Heavy-chain substitutions in an antibody Fv designed against ycf27

The site on the putative transcriptional regulator ycf27 from Actinomycetota poses a mixed chemical problem. Nonpolar side chains lie among exposed backbone groups and charged residues, so a binder must cover greasy surface while giving partners to the polar atoms it takes out of water. All structures and outcomes described here are computed predictions, not measurements.

Target sequence: MSEAPVADTPTVLVVDDEEDLRDIMRRMLERKGYAALTAGDPDEAISVCRDHPGVIDVLVTDLTLPGGKSGGELAGTVIKMRPGTGVVFISGLPKDIAVTKGLVGDDALLVKKPFTADALLEALKRVLRDEAERDDPPPN

Starting design: VH: EVQLVQSGAEVKKPGSSVKVSCKASGYTRRLIFNHWVRQAPGQGLEWIGEINKYVNLENYNQKFKDRATLTVDKSTSTAYMELSSLRSEDTAVYYCARPSIYIPNAQILAIWGQGTLVTVSS VL: DIQMTQSPSSVSASVGDRVTITCKASQGIGNDLAWYQQKPGKSPKLLIYAANNKLSGVPSRFSDSGSGTDFTLTISSLQPEDFATYFCQQDYSNVLTFGGGTKVEIK

Folding the sequences together gives this model.
Amino acid sequence: MSEAPVADTPTVLVVDDEEDLRDIMRRMLERKGYAALTAGDPDEAISVCRDHPGVIDVLVTDLTLPGGKSGGELAGTVIKMRPGTGVVFISGLPKDIAVTKGLVGDDALLVKKPFTADALLEALKRVLRDEAERDDPPPN
Amino acid sequence: EVQLVQSGAEVKKPGSSVKVSCKASGYTRRLIFNHWVRQAPGQGLEWIGEINKYVNLENYNQKFKDRATLTVDKSTSTAYMELSSLRSEDTAVYYCARPSIYIPNAQILAIWGQGTLVTVSS
Amino acid sequence: DIQMTQSPSSVSASVGDRVTITCKASQGIGNDLAWYQQKPGKSPKLLIYAANNKLSGVPSRFSDSGSGTDFTLTISSLQPEDFATYFCQQDYSNVLTFGGGTKVEIK
């Protein structure tokens, strides 16, 4: 109810340096009615965020990215460019370990590798639900 | 959307610490950067720093990095700014502020708390 | 840090006057500038962002111009509710900085 604009397809930007996983996620998302954008590294992801003319509803990013930048650092940059974008992290580490290592905060939505389509889609539903709650009129 | 309600005015002695709270009400987002800005009497605005606990990132104005600590309590939707080793020149109104999701830039401070006066005097 | 230099520090004006406030950045910041209005005892209020994007409810008499290092805020016909202090702010870097402010006073 609160999320689903009747005509709008949510757009997800998927960032992972592994081409095969990136393609698998793109296909999973498209089969479930999402629009998918992809990037193989942080610079490409930032270029997509700069250039894409529409809304990007969710960033899905690996915590480990090439060039020494973390997925947390990328997410911080993306949120600064597009404050309305939700974030889901993907990691080879369980969430409690990723939090203990300071890679994400303990609020973060994190999907551990290897993951099922259902795990990814559930994380997307959670973050999109949070975004829909902010659709109330602004206070001013 | 978000309304920011800050704790009340405080009078402090030099050398002590103050912790100002900023409670978000309405729909709140864990992904939003929380900013802090101060204004000494009759003076301009001075950015203290920002924090985002979702991505575990903090950024401080160099002037305050050794004395200011920003935290967030997600269970109460409350951000905190603590300033230690207070001196008389720290007398100011302290504001919390946030970006709006309707503006494509999280460094533009669209939503402000009412301010908290902190007076540092002997 | 990017320093923001505002001038004048104050201006005395009458209702109906045209008021121009300038803001200079210590380096190029593109269009990454916001303007705030602050009335006594109140929080700052965002007026304009990304040079010339006015928020809903901001009167048409407010406009800004400039890019790079030199920016202006213009009030074309000053009204009684416009007597306030105005600040510019750059958002080009991750360290936010404000101009020193311009107080717009009666007469």
């Amino acid at each position: 109810m609160s999320e689903a604009p009747v005509a709008d397809t949510p757009t997800v930007l998927v960032v992972d340096d592994e081409e095969d996983l990136r393609d698998i996620m793109r296909r999973m998302l498209e089969r479930k009615g999402y629009a998918a954008l992809t990037a193989g590294d942080p610079d490409e992801a930032i270029s997509v965020c700069r250039d894409h003319p529409g809304v990007i509803d969710v960033l899905v990013t690996d915590l480990t990215l090439p060039g020494g930048k973390s997925g947390g650092e990328l997410a911080g940059t993306v949120i600064k460019m597009r404050p309305g974008t939700g974030v889901v992290f993907i990691s080879g580490l369980p969430k409690d370990i990723a939090v203990t290592k300071g890679l994400v905060g303990d609020d973060a939505l994190l999907v551990k590798k290897p993951f099922t389509a259902d795990a990814l889609l559930e994380a997307l539903k959670r973050v999109l639900r949070d975004e829909a709650e902010r659709d109330d009129p602004p206070p001013n | 959307e978000v309304q920011l309600v800050q704790s009340g005015a405080e009078v402090k002695k030099p050398g002590s610490s103050v912790k100002v709270s900023c409670k978000a009400s309405g729909y709140t987002r864990r992904l939003i950067f929380n900013h802090w800005v101060r204004q000494a009497p009759g003076q301009g605005l001075e950015w203290i720093g920002e924090i985002n606990k979702y991505v575990n990132l903090e950024n401080y104005n160099q002037k305050f990095k050794d004395r200011a600590t920003l935290t967030v309590d997600k269970s109460t939707s409350t951000a905190y700014m603590e300033l230690s080793s207070l001196r008389s020149e720290d007398t100011a109104v302290y504001y919390c502020a946030r970006p709006s999701i309707y503006i494509p830039n999280a460094q533009i401070l669209a939503i402000w708390g009412q301010g908290t006066l902190v007076t540092v005097s002997s | 840090d990017i320093q923001m230099t505002q001038s004048p520090s104050s201006v005395s004006a009458s209702v109906g006057d045209r008021v121009t406030i300038t803001c200079k950045a210590s380096q190029g910041i593109g269009n990454d500038l916001a303007w705030y209005q602050q009335k006594p005892g109140k929080s700052p209020k965002l007026l304009i962002y990304a040079a010339n994007n006015k928020l809903s409810g901001v009167p048409s008499r407010f406009s800004d111009s400039g890019s790079g290092t030199d920016f202006t805020l213009t009030i074309s016909s000053l009204q009684p509710e416009d007597f306030a202090t105005y600040f510019c702010q750059q958002d080009y870097s991750n360290v936010l900085t404000f101009g020193g402010g311009t107080k717009v006073e009666i007469k």

Residues are numbered sequentially along each chain, not by an antibody convention.

1. Taken on its own, heavy-chain Y54N is predicted to disfavor binding strongly relative to the starting design. The tyrosine lies against target V87, F89, D107 and A108 and hydrogen-bonds to the backbone of V87, L109 and G105. With asparagine, the Fv cannot be placed reliably, probably because a short amide supplies neither the ring's surface nor its reach. Y54 stays.

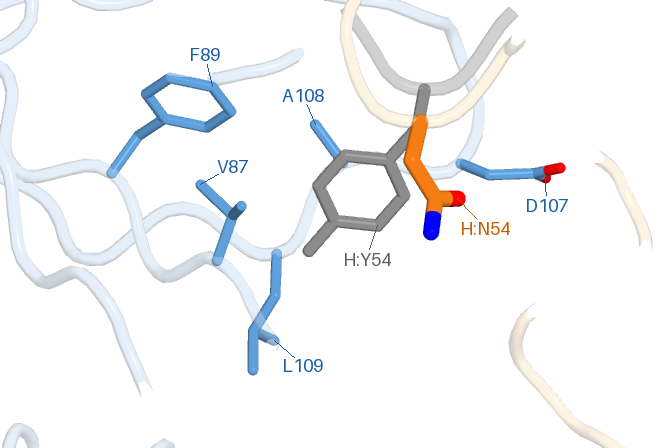
Heavy-chain Y54N, with the old side chain in gray, the new one in orange, and target V87, F89, D107, A108 and L109 in blue. The close-ups each come from a single predicted structure, whose polar contacts are dashed; a bond that most other predictions lack is treated as absent in the text.

2. For heavy-chain T28I+R29S, predicted binding improves. Position 28 makes no lasting target contact before or after, and serine gives up the arginine's hydrogen bonds to the backbone of target G84 and T85. Elsewhere, target D136 gains a salt bridge from heavy-chain R98 and contact with heavy-chain V2, while heavy-chain L31 trades target G86 and V87 for G84. The benefit may come from this resettling, but neither substitution can be credited alone. Both are carried forward.

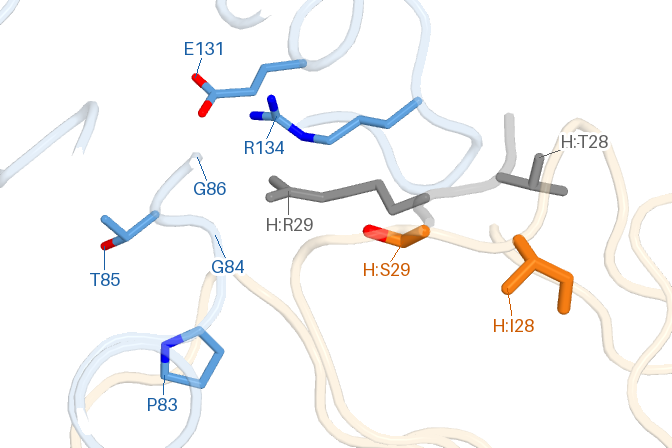
Heavy-chain T28I+R29S with target P83, G84, T85, G86, E131 and R134.

3. The modelled interface with heavy-chain F33N is far worse than that of the best design so far. Phenylalanine covers G76, I79 and K80 on a target helix, whereas the asparagine candidate has no dependable binding geometry. This patch seems to need a broad nonpolar face, and the substitution is dropped.

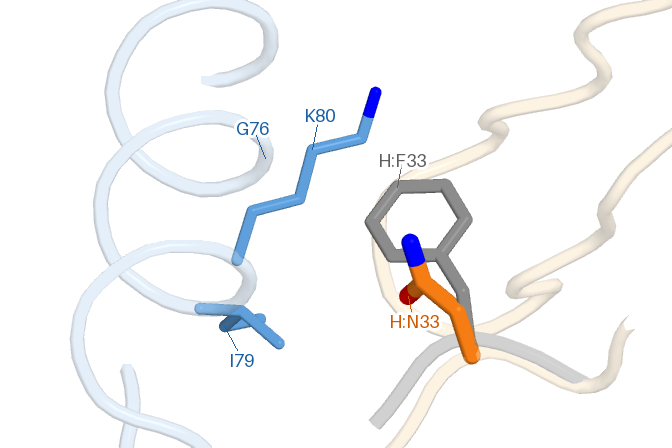
Heavy-chain F33N with target G76, I79 and K80.

4. Heavy-chain E50D is expected to give a much poorer binder than the best design so far. Glutamate forms a salt bridge with target K80, and with aspartate the complex becomes uncertain. Since the charge is unchanged, the likely cause is the reach lost with one methylene group. E50 is retained.

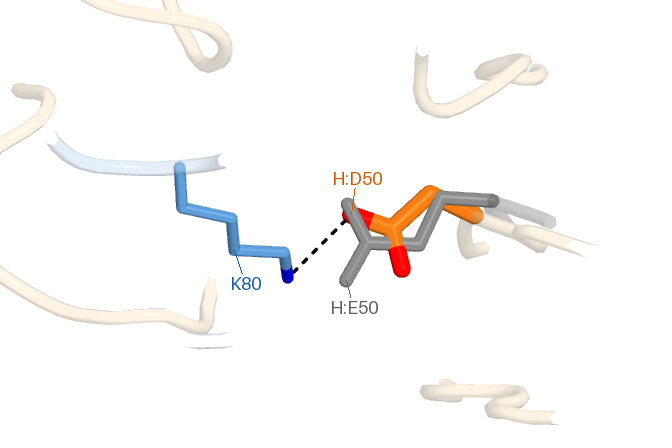
Heavy-chain E50D with target K80.

5. The predicted effect of heavy-chain N105S on binding is about neutral. Asparagine shares a main-chain hydrogen bond with target M81, while serine only grazes K80, M81 and P83. Contacts from heavy-chain V2 to target D136 and from heavy-chain Y27 to target D130 also lapse, apparently at little cost. The candidate is not adopted.

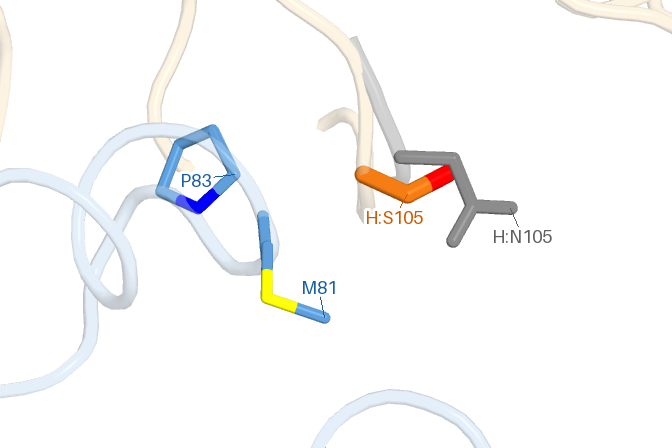
Heavy-chain N105S with target M81 and P83.

6. Computed affinity with heavy-chain F33W improves over the best design so far. Tryptophan keeps the packing against target G76, I79 and K80 and adds a hydrogen bond to the G76 backbone. The indole plausibly suits this helix because it combines an aromatic face with an NH donor that phenylalanine lacks. Among other shifts, heavy-chain Y27 exchanges its hydrogen bond to target D130 for bonds to D135. W33 is carried forward.

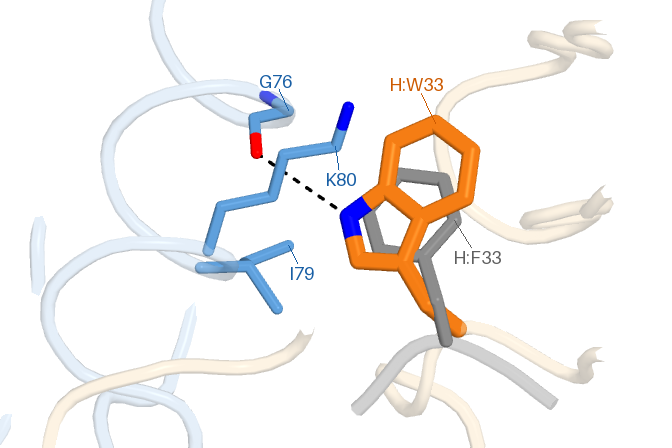
Heavy-chain F33W with target G76, I79 and K80.

7. By itself, heavy-chain I101H is predicted to disfavor binding. Isoleucine rests against target P83, G84, R134 and D136 and shares a main-chain hydrogen bond with G84. Histidine gains hydrogen bonds to R134 and D136 but loses the G84 contacts and the packing on D136. The new polar bonds, which must compete with water, apparently do not repay the lost fit. I101 stays.

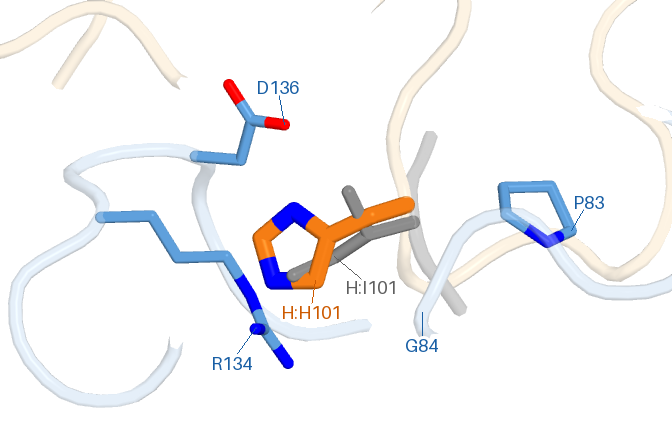
Heavy-chain I101H with target P83, G84, R134 and D136.

8. With heavy-chain Q107N, modelled binding improves. Glutamine scarcely meets target K80, whereas asparagine both packs against it and hydrogen-bonds to it. The shorter side chain seems to place its amide better for the lysine. Heavy-chain K74 also gains packing on target D106 and loses a salt bridge to D107. N107 is carried forward.

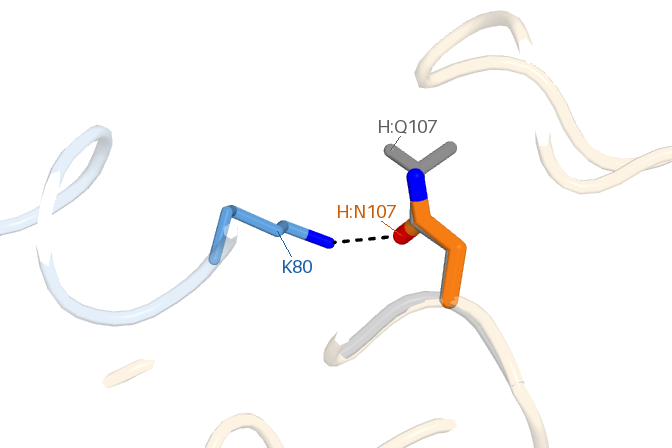
Heavy-chain Q107N with target K80.

9. The interface predicted for heavy-chain S100N+I101K is about as good as that of the best design so far. Asparagine turns serine's marginal contacts into a hydrogen bond to the backbone of target P137. Lysine loses isoleucine's packing on target P83 and G84 and gains hydrogen bonds to the backbone of G84, E131 and R134, but brings a positive charge near that of R134. Gains and costs may cancel, and neither substitution is kept.

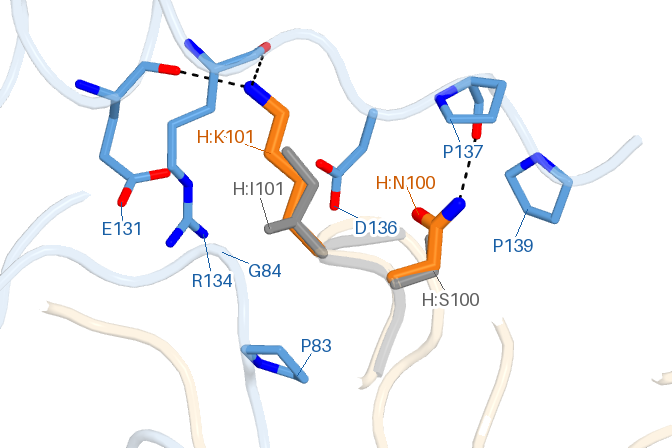
Heavy-chain S100N+I101K with target P83, G84, E131, R134, D136, P137 and P139.

10. Heavy-chain I101R is predicted to make a poorer binder than the best design so far. Arginine keeps contact with target G84 and R134 and bonds to the E131 backbone, but gives up P83 and D136. Heavy-chain K74 also switches its salt bridge from target D106 to D107. Lost packing and like charge near target R134 may explain the decline. Lysine carries similar liabilities in candidate 9, where its additional hydrogen bonds or S100N could offset them. I101 is retained.

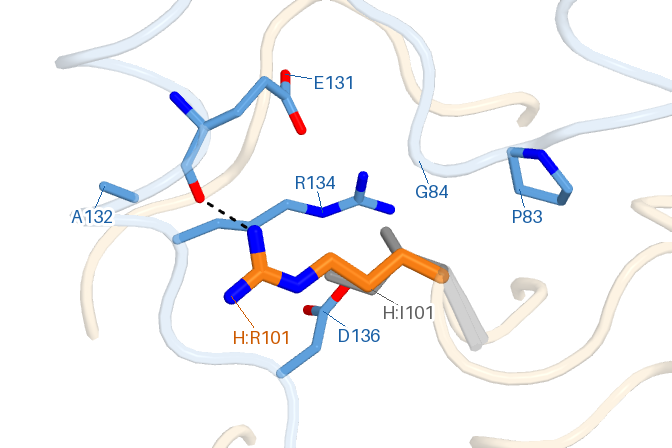
Heavy-chain I101R with target P83, G84, E131, A132, R134 and D136.

11. The computed effect of heavy-chain P104S on binding is essentially nil. Proline and serine both only brush target K80, M81 and P83, and no other contacts change. The proline ring seems to contribute little, but serine offers no advantage and is not adopted.

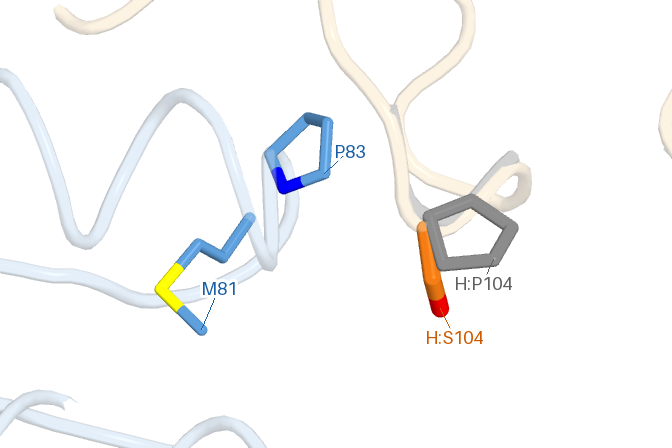
Heavy-chain P104S with target M81 and P83.

12. Predicted affinity with heavy-chain W33Q+N107Y falls far below that of the best design so far. The pair removes the indole from target G76, I79 and K80 along with the amide bonded to K80, and no trustworthy arrangement of the complex emerges. Loss of the ring would fit the F33N result, although a bulky tyrosine at heavy-chain position 107 could also be responsible. Both are discarded.

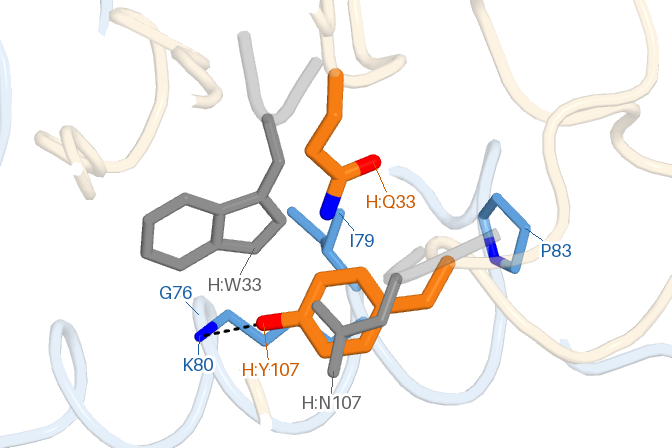
Heavy-chain W33Q+N107Y with target G76, I79, K80 and P83.

13. Taken alone, heavy-chain A106W is expected to disfavor binding strongly. Tryptophan preserves alanine's packing and main-chain hydrogen bond with target K80 and also reaches T77 and M81. Elsewhere, two polar contacts form, but heavy-chain V2, L31 and K74 lose packing on target D135, V87 and D106, respectively. The added bulk may enlarge the local contact at the expense of the overall fit. A106 stays.

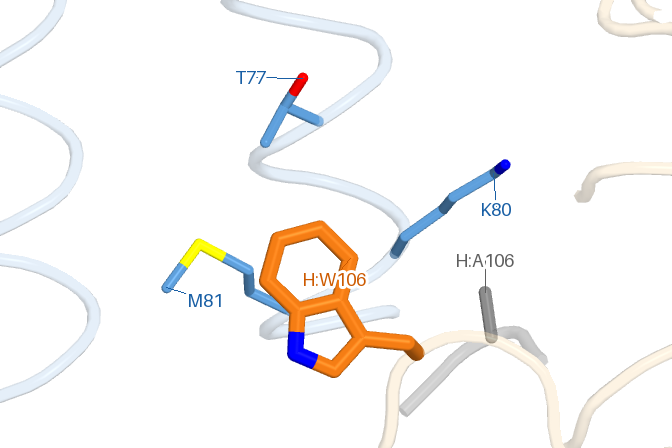
Heavy-chain A106W with target T77, K80 and M81, the previous binder superimposed on the new pose.

14. For heavy-chain N105Y, predicted binding worsens greatly. At this stage asparagine only skims target K80, M81 and P83, as does tyrosine, so local contacts do not explain the result. The effect may be indirect: heavy-chain Y54 and K74 lose packing on target D107 and D106, respectively, and light-chain S56 loses its main-chain hydrogen bond with target P139. N105 is retained.

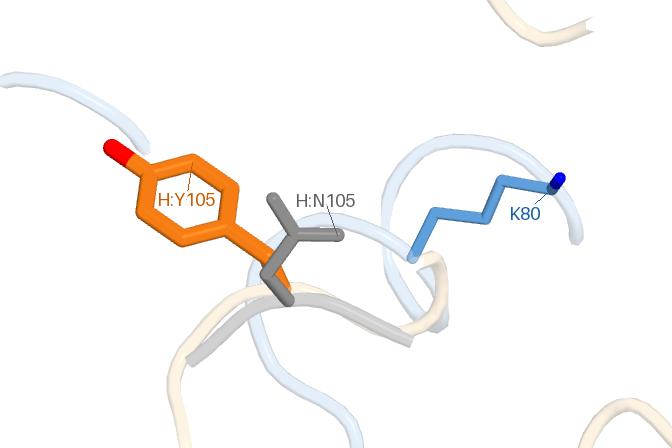
Heavy-chain N105Y with target K80.

15. The computed interface for heavy-chain V55Q+N105E is far worse than that of the best design so far. Beforehand, valine sits against target A75 and asparagine makes only glancing contacts. Afterward, the Fv has no reliable placement. A longer, polar residue may fit poorly against A75, but the glutamate's share cannot be separated. Neither substitution is kept.

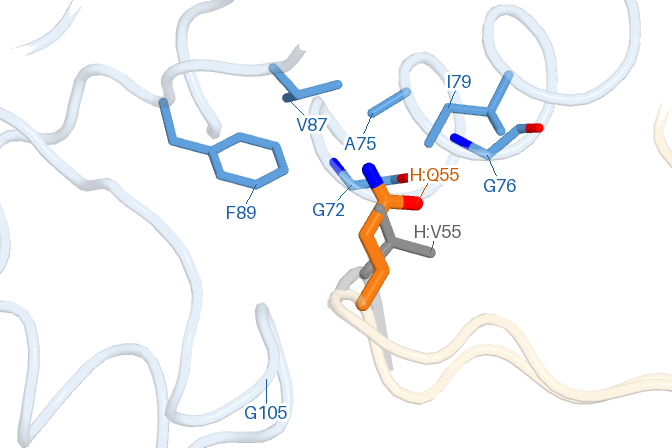
Heavy-chain V55Q, superimposed on the earlier design's pose, with target G72, A75, G76, I79, V87, F89 and G105.

The best design overall is candidate 8, which carries heavy-chain T28I+R29S+F33W+Q107N. It is predicted to bind far better than the starting design, and its interface is modelled with confidence.

Final design: VH: EVQLVQSGAEVKKPGSSVKVSCKASGYISRLIWNHWVRQAPGQGLEWIGEINKYVNLENYNQKFKDRATLTVDKSTSTAYMELSSLRSEDTAVYYCARPSIYIPNANILAIWGQGTLVTVSS VL: DIQMTQSPSSVSASVGDRVTITCKASQGIGNDLAWYQQKPGKSPKLLIYAANNKLSGVPSRFSDSGSGTDFTLTISSLQPEDFATYFCQQDYSNVLTFGGGTKVEIK

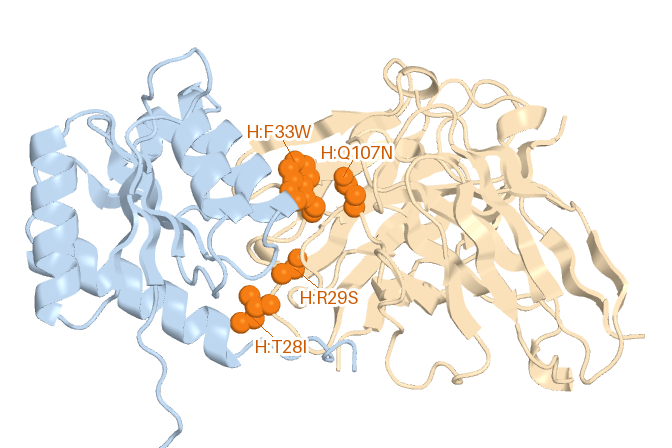
The final complex, with the target in pale blue, the binder in pale orange, and side chains that differ from the start as orange spheres.

The predictions favor a binder that surrounds target K80 with closely fitted partners. Heavy-chain position 33 calls for an aromatic ring, preferably tryptophan, which also bonds to the helix backbone. Length matters in both directions: glutamate is favored over aspartate at heavy-chain position 50, but asparagine over glutamine at 107, and small alanine over tryptophan at 106.

They also favor heavy-chain Y54, which combines packing with backbone hydrogen bonds around target V87 and L109, and nonpolar heavy-chain I101 against target P83, G84, R134 and D136. Heavy-chain I28 and S29 are supported only as a pair, and keeping V55 rests on a double substitution. The changes to avoid in the heavy chain are small polar replacements for the rings at 33 and 54, histidine or arginine at 101, and large aromatics at 105 or 106, even where they add contacts.